The target is a phage head morphogenesis protein from Clostridium.

Target sequence: MNHKHTAEEIQKFVESLYAKSDEMIKELLKHQYKGKKQLEEEVMNLIFTYVVQNDMMNMPRKEQKKEIRKLDKFIDEFYKDDAEKQIGLLYSLLEENTDKVFKFYNYNVDKKEVKKIVKQSYKGRHFSENVWDNETQTAKYMKKQLFDFIQGKINVNQITKKITDLFGNSHYEARRLAETEVARCQSAAFDKFGNEVGIKKVKYRATLCNSCDKCKADDGKSFDFKDKIELPRHPFCQCYYDIVE

Starting binder: MEDEESKAQEALMQDAIKLMQYLRGAIELNRQSREISGSSEGGSEENEELRELLREQRKELIRQYREQFEEDMEEYIRFQMEDRRRRRRRRR

Backbone model:
Amino acid sequence: MNHKHTAEEIQKFVESLYAKSDEMIKELLKHQYKGKKQLEEEVMNLIFTYVVQNDMMNMPRKEQKKEIRKLDKFIDEFYKDDAEKQIGLLYSLLEENTDKVFKFYNYNVDKKEVKKIVKQSYKGRHFSENVWDNETQTAKYMKKQLFDFIQGKINVNQITKKITDLFGNSHYEARRLAETEVARCQSAAFDKFGNEVGIKKVKYRATLCNSCDKCKADDGKSFDFKDKIELPRHPFCQCYYDIVE
Amino acid sequence: MEDEESKAQEALMQDAIKLMQYLRGAIELNRQSREISGSSEGGSEENEELRELLREQRKELIRQYREQFEEDMEEYIRFQMEDRRRRRRRRR
């Protein structure tokens, strides 16, 4: 039997898949933080260059247009690069994790099947579409705030808060997507393996996550493989299955 | 869902406070620089020394902002990742 692992071994293995997503998120966070600091330095340069009255920028309309054009280009280029970086890192992570699930259970699968699982839509959308939507919307909001600041419509306190809030949201969205996709790929690889070797019963485990009462209530319950609950159940769900027979 | 104050929210607040301090410094240096440029005292050696001093203080503010970058980034990331691990490991 190719699936003889203790509950502890399975838990440690599944946990390791999320540890790899942490490495990805750290790299993406560094990229986002660098972009944030570049924007903040540009705000500081605006304050050094133009009149500031009552914490509001007060510059001629011609100079407003010049500075807006500069930031429009920077923001578009940054969020395009950030989206491409996030997609590339996520593809690499998900391919590696999917392959590891099959190797953990000693099940041979070719690379085409691994890529098929990674590229599957989830709830009607491919993860790359979600990245582009999130990044495009963040860029739009960031432009609005910085353009309002240049035009004297919001003050120094307001632009500080807006930049900080949008940066935090970008991190949250990337984390949400990465963890959910790790769960999806783990579940899809497990399902492929279980169908091929004829697993009959599984045991639900909610030992890696404590964010949902429904998940905790099902911890330890046995299900027929055909009737098991589809995972992930929600964003950030890290539940997984043990094999009973 | 209950919102609890978290290390991630604390890190964002600390970052915002630090940014505001640098922007306040920039506003003050801009104010002083504009006062000297608008003075009828232009051309004196004392005014030229003051302009150079303010120029150096402006450079120093930017230098300080940049020098803290790596430490601030690593601390921010540590808080963000620590909050994640806490949520992942809690039990009910």

All structures here are computed, and every effect on binding is a prediction, not a measurement.

True or false: the Ala26→Ser + Leu29→Val + Ile77→Met + Arg90→Pro variant binds less tightly than the starting design?

Result: true, predicted binding weakens. Binder positions 26 and 29, in the first helix, still touch the target's Phe48, and Met77 in the second helix keeps isoleucine's partners. Pro90, near the end of the third, leaves target Asn210 for Thr207 and Leu208. These modest changes offer no clear explanation.

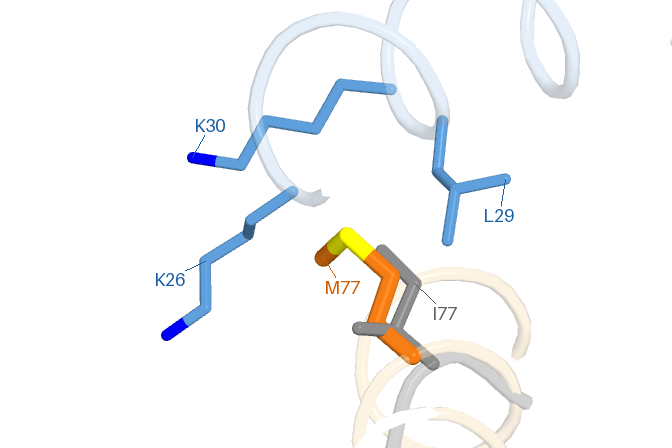
Ile77→Met beside target Lys26, Leu29 and Lys30, with the old side chain gray, the new one orange and target residues blue. Only one of the repeated predictions is pictured each time, with dashes for its possible hydrogen bonds; the text follows the consensus of the predictions, so the two can differ.

How does Leu29→Arg + Tyr65→Asn + Asp72→Ser + Arg88→Ala affect affinity?

Result: predicted affinity falls sharply, and the binder cannot be placed reliably. Previously, binder Leu29 lay against target Phe48, Tyr65 covered Met44 and hydrogen-bonded to Glu40, and Arg88 formed salt bridges with Asp22 and Glu179. Removing two hydrophobic side chains and those charge pairs together may be too much.

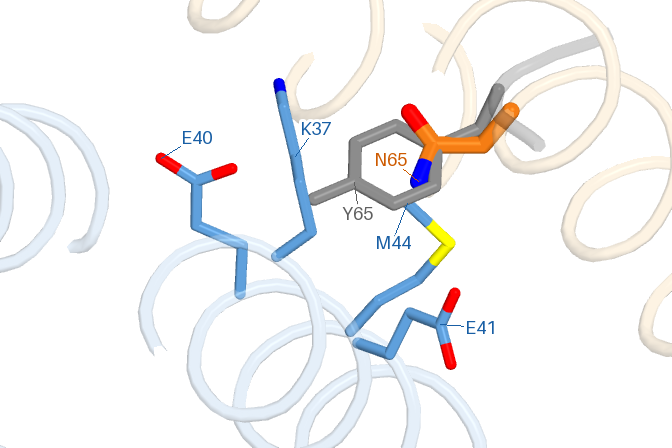
Tyr65→Asn with target Lys37, Glu40, Glu41 and Met44.

Can I order Glu10→Arg + Met20→Leu + Arg51→Leu + Phe69→Met without worrying about losing binding?

Result: yes, going by the prediction, binding should improve. Binder Leu20 keeps methionine's contacts with target Val156 and Asn157 but lets go of Thr160. Met69 stays against target Tyr33 and Lys37, and its backbone gains a hydrogen bond to Tyr33. Positions 10 and 51 make no lasting contact. No single replacement can take the credit, and all four carry forward into the running best.

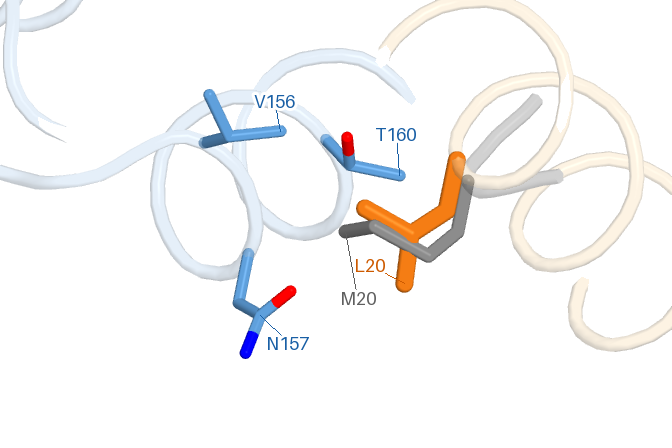
Met20→Leu beside target Val156, Asn157 and Thr160.

If Ile27→Tyr + Tyr76→Ala + Asp83→His + Arg89→Met were the only differences from the running best, would binding stay the same?

Result: no, it is predicted to drop steeply. In the first helix, binder Ile27 nestles against target Ile47, Val52 and Val156, whereas tyrosine reaches only Val52, perhaps because its ring is too bulky. Ala76 offers target Tyr33 much less surface, and His83 gives up a salt bridge to target Arg175.

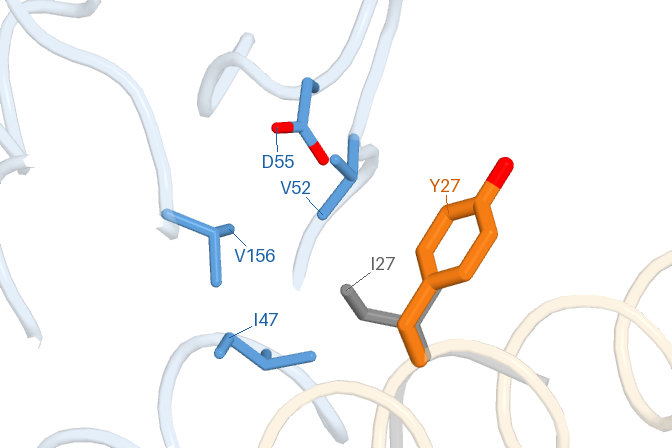
Ile27→Tyr among target Ile47, Val52, Asp55 and Val156.

Does the Leu23→Phe + Leu29→Tyr + Arg31→Gln variant hold on to the target more tightly?

Result: seemingly yes, its modeled grip is tighter. Binder Phe23 occupies leucine's hydrophobic patch of target Val43, Met44, Ile47 and Val156, while Tyr29 still meets target Phe48. The rings may cover these surfaces more fully. Position 31 stays out of contact, but binder Asn30 adds a hydrogen bond to the Phe48 backbone, and Tyr76 adds one to target His171. This variant becomes the running best.

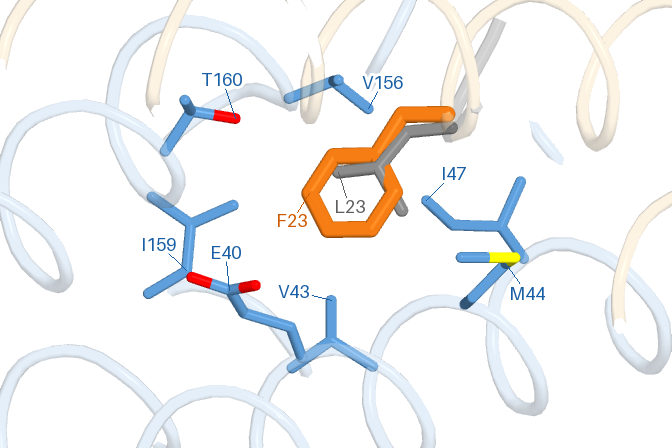
Leu23→Phe amid target Glu40, Val43, Met44, Ile47, Val156, Ile159 and Thr160.

Would Ile27→Tyr + Arg34→Trp + Arg66→Ala + Arg90→Asn tighten or loosen the grip?

Result: loosen it, the prediction says. Binder Tyr27 again misses target Ile47 and Val156, and Ala66 cannot keep arginine's salt bridge to target Glu41. Trp34 still rests on target Val51, but the binder shifts. The repeated loss of packing suggests that isoleucine fits position 27 better.

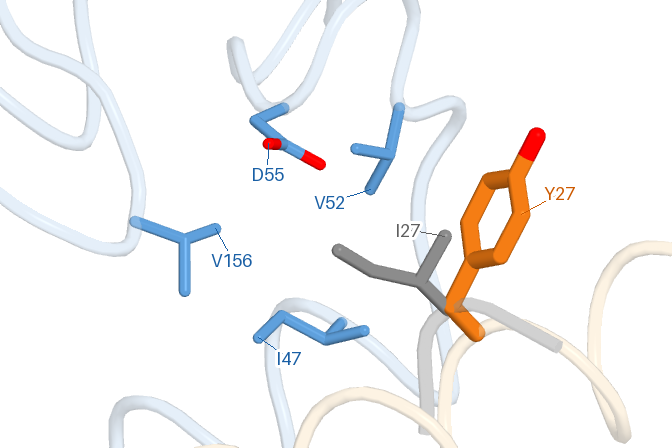
Ile27→Tyr with target Ile47, Val52, Asp55 and Val156.

True or false: the Ser6→Thr + Ile62→Val + Arg84→Ile variant binds less tightly than the running best?

Result: false, predicted binding is roughly equal. Binder Val62, in the second helix, is smaller but still hydrophobic and still reaches target Phe48. Ile84 gains contact with target His171 and Arg175, while binder Tyr76 loses its hydrogen bond to His171. Gains and losses may cancel, and the running best stands.

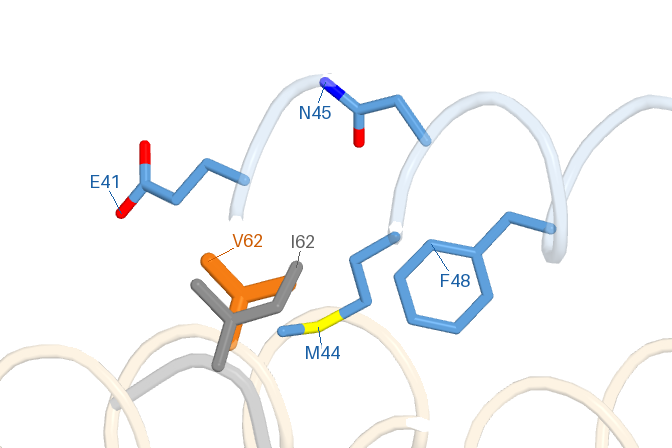
Ile62→Val near target Glu41, Met44, Asn45 and Phe48.

What does Leu12→Glu + Ile77→Tyr + Arg90→Tyr do to affinity?

Result: computed affinity decreases. Binder Leu12, early in the first helix, lies against target Thr164 and Gly168. Glutamate abandons that packing and brings a negative charge near target Asp165, a plausible penalty. Tyr77 adds contact with target Tyr33, and Tyr90 with His234 and Pro235, but the variant still falls short.

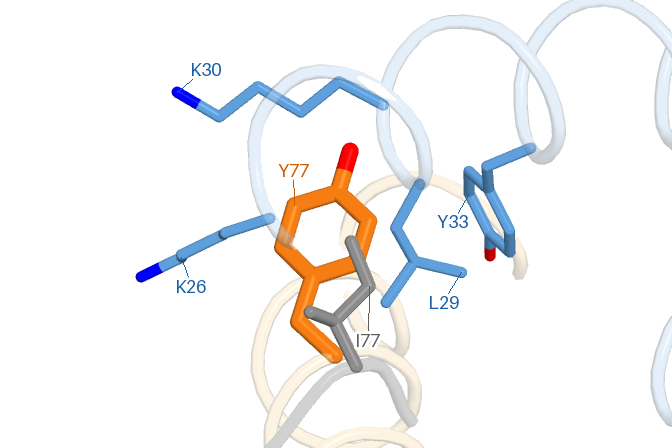
Ile77→Tyr beside target Lys26, Leu29, Lys30 and Tyr33.

Is Ala26→Leu + Arg34→Lys + Ile77→Tyr safe to order without losing binding?

Result: no, a large loss is predicted. Binder Ala26 sits against target Ile47 and Phe48, but leucine meets Met44 instead. The binder shifts, and its Tyr29 and Leu61 both leave Phe48, suggesting that position 26 has little spare room. Lys34 only grazes target Val51, and Tyr77 misses Lys30.

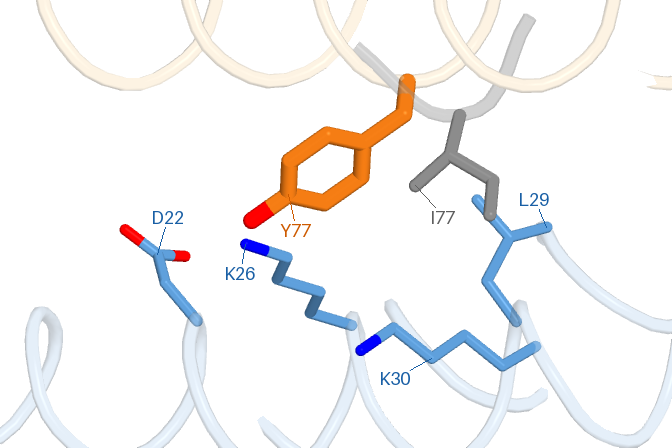
Ile77→Tyr with target Asp22, Lys26, Leu29 and Lys30.

With Tyr22→Phe + Phe23→Leu + Arg34→Gln + Tyr65→Phe as the only changes, would binding stay the same?

Result: yes, predicted binding is about the same, so the running best stays. Binder Phe22 still touches target Met44, and Leu23 retains the whole hydrophobic patch. Phe65 loses tyrosine's hydrogen bonds to target Glu40 and the Lys37 backbone, yet lies against both residues, Glu41 and Met44. The ring seems to matter more than its hydroxyl, and Gln34's fainter contact with target Val51 appears tolerable.

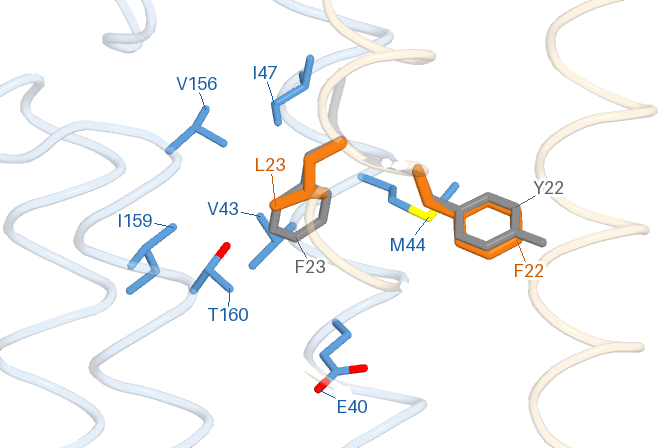
Phe23→Leu and Tyr22→Phe with target Glu40, Val43, Met44, Ile47, Val156, Ile159 and Thr160.

Does the Leu19→Tyr + Tyr65→Arg + Arg92→Val variant grip the target more tightly?

Result: seemingly not, its modeled grip loosens greatly. Binder Arg65 forms salt bridges with target Glu40 and Glu41 but also approaches the positive Lys37. In the first helix, Tyr19 trades leucine's contacts with target Glu40 and Thr160 for Lys37, and the binder shifts. The new charge pairs apparently cannot make up for the altered fit.

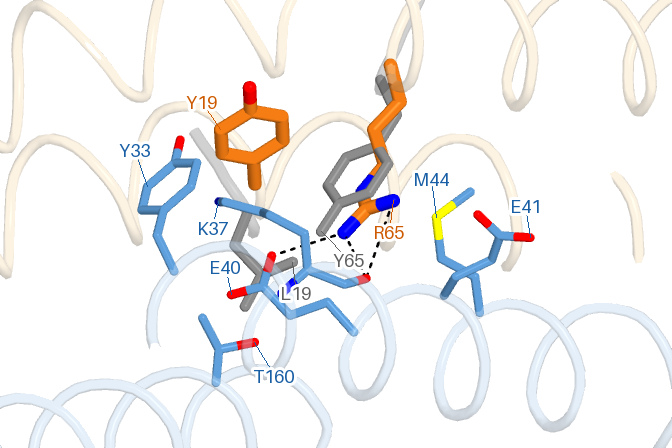
Tyr65→Arg and Leu19→Tyr with target Tyr33, Lys37, Glu40, Glu41, Met44 and Thr160.

Would Leu12→Phe + Leu20→Glu + Met81→Phe + Arg91→Val strengthen or weaken the hold?

Result: weaken it, as modeled. Binder Phe12 loses target Thr164, and charged Glu20 leaves the hydrophobic Val156. At the end of the second helix, Phe81 keeps target Asp22 and Lys26 but loses Ile25, Leu29 and a backbone hydrogen bond to Arg175. Flexible methionine may follow that surface better than a rigid ring.

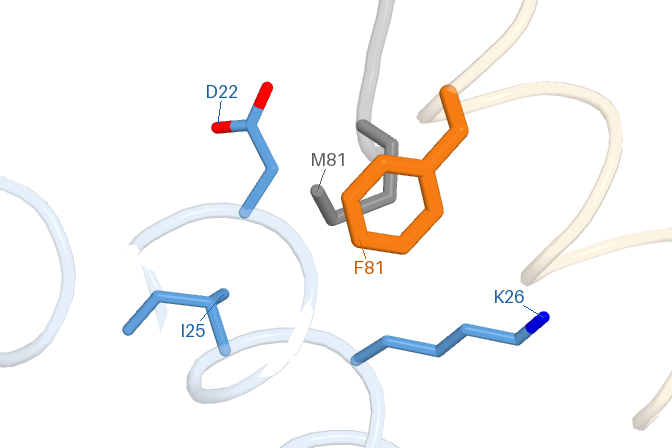
Met81→Phe near target Asp22, Ile25 and Lys26, with the old binder laid onto the new pose.

True or false: the Phe23→Val + Leu61→Asp + Arg88→Ser variant binds less tightly than the running best?

Result: true, and the predicted drop is large. Binder Val23 reaches only target Val156, leaving Val43, Met44 and Ile47, probably because it is too short. In the second helix, Asp61 substitutes a charge for the leucine that lay against target Phe48, and that contact disappears.

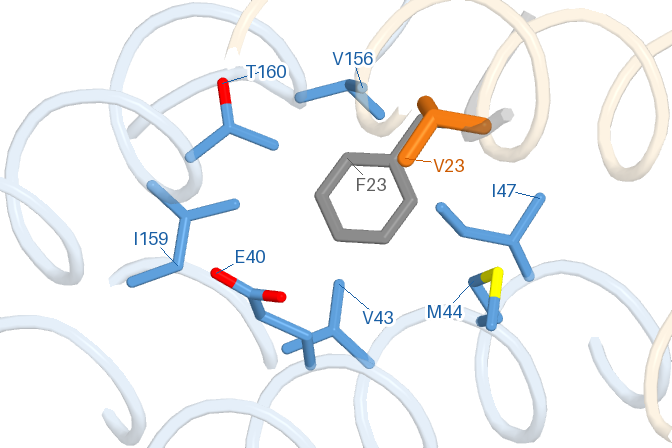
Phe23→Val amid target Glu40, Val43, Met44, Ile47, Val156, Ile159 and Thr160.

How does affinity respond to Leu12→Tyr + Tyr29→Arg + Glu74→Asn + Arg86→Phe?

Result: predicted affinity plunges, and the binder docks differently. Its Tyr12 leaves target Thr164 and Gly168, Arg29 leaves Phe48, and Asn74 loses a salt bridge to Lys30. In the third helix, Phe86 settles against target His171, Tyr172, Arg175 and Phe236, which apparently cannot offset those losses.

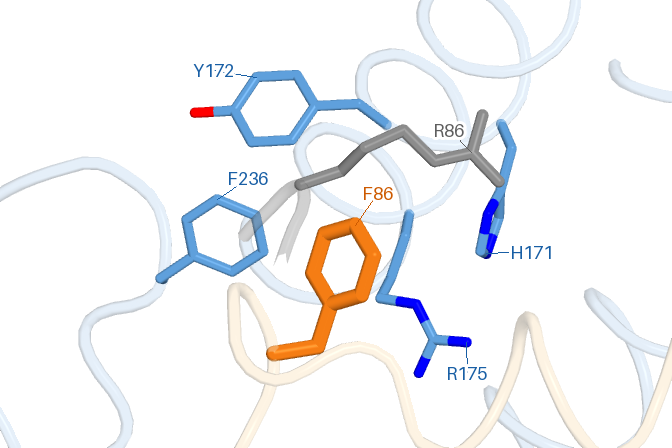
Arg86→Phe beside target His171, Tyr172, Arg175 and Phe236, with the old binder laid onto the new pose.

Can I order Leu12→Gln + Ile62→Asp + Arg66→Trp + Asp72→Met and expect to keep binding?

Result: no, binding is expected to fall heavily. Binder Asp62 only brushes target Phe48, which valine could still pack against, so charge seems a poor match here. Trp66 touches target Glu41 without a salt bridge, and Gln12 loses Gly168. The binder shifts, and its Tyr65 leaves target Met44.

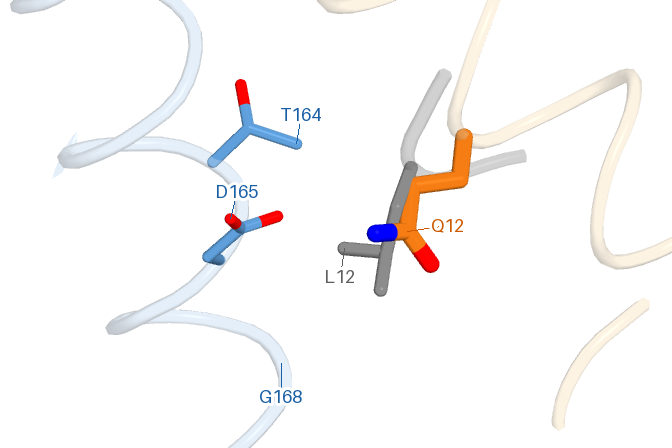
Leu12→Gln beside target Thr164, Asp165 and Gly168.

If only Phe23→Ile + Tyr65→Gln + Arg86→Phe + Arg92→Tyr changed, would binding remain the same?

Result: no, the prediction is a steep decrease. Binder Ile23 keeps target Ile47 and Val156 but misses Val43 and Met44. Leucine, which is the same size, reaches them all, so branching close to the backbone may be the problem. Gln65 only skims tyrosine's former partners, although Phe86 again finds the target patch around Phe236.

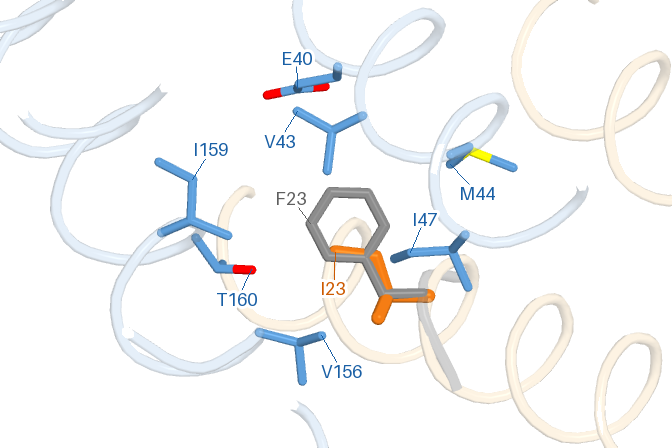
Phe23→Ile amid target Glu40, Val43, Met44, Ile47, Val156, Ile159 and Thr160.

Does the Leu12→His + Tyr65→Glu + Arg66→Asn variant hold the target more tightly?

Result: seemingly not, its predicted hold is far weaker. Binder Glu65 pairs with target Lys37 but sits near the negative Glu40 and leaves Met44. With both charges nearby, this site seems to suit a neutral ring. Asn66 loses the salt bridge to target Glu41, and although His12 hydrogen-bonds to Asp165, binder Leu61 and Ile62 both leave target Phe48.

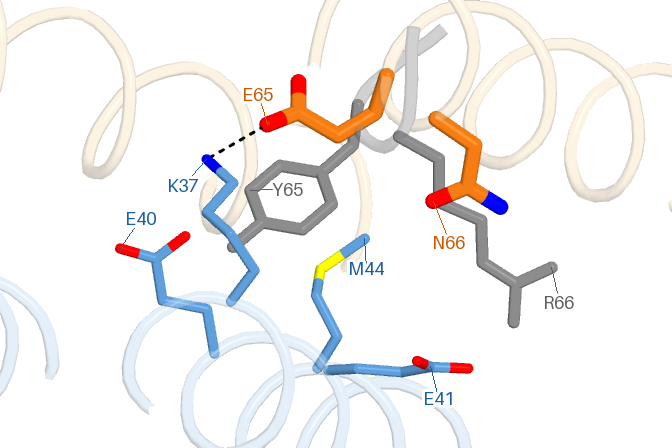
Tyr65→Glu and Arg66→Asn with target Lys37, Glu40, Glu41 and Met44.

The best design overall carries Glu10→Arg + Met20→Leu + Leu23→Phe + Leu29→Tyr + Arg31→Gln + Arg51→Leu + Phe69→Met. It has a confidently modeled interface and is predicted to bind better than the starting design.

Final binder: MEDEESKAQRALMQDAIKLLQYFRGAIEYNQQSREISGSSEGGSEENEELLELLREQRKELIRQYREQMEEDMEEYIRFQMEDRRRRRRRRR

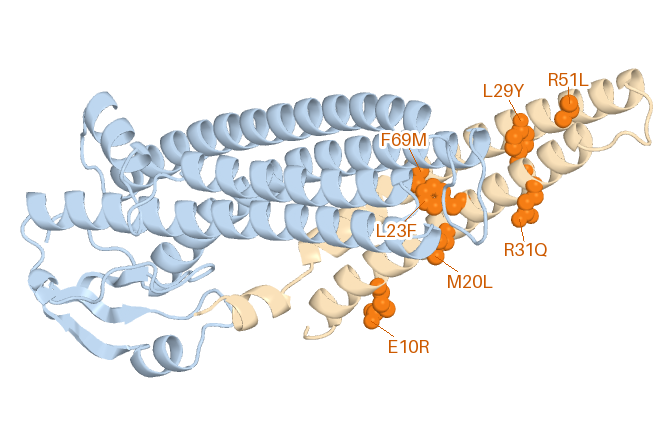
The whole final complex, with the target pale blue, the binder pale orange and side chains that differ from the start as orange spheres.

Because replacements always came in groups, lessons about single positions are inferences. The predictions favor hydrophobic coverage of target Val43, Met44, Ile47, Phe48 and Val156 by the binder's first two helices. That means phenylalanine or leucine at binder position 23, a small alanine at 26, isoleucine at 27, and nonpolar or aromatic side chains at 29, 61 and 62 around target Phe48. Position 65 does best with an aromatic ring, with or without a hydroxyl.

Around this core, the predictions favor keeping binder Leu12, Leu19, Leu20, Ile77 and Met81, along with the salt bridges from Arg66 to target Glu41 and from Glu74 to target Lys30. They disfavor valine or isoleucine at 23, extra bulk at 26 or 27, charges facing target Phe48, and nonaromatic polar residues at 65. New contacts from the third helix bring no predicted gain in these variants, so the packing of the first two helices comes first.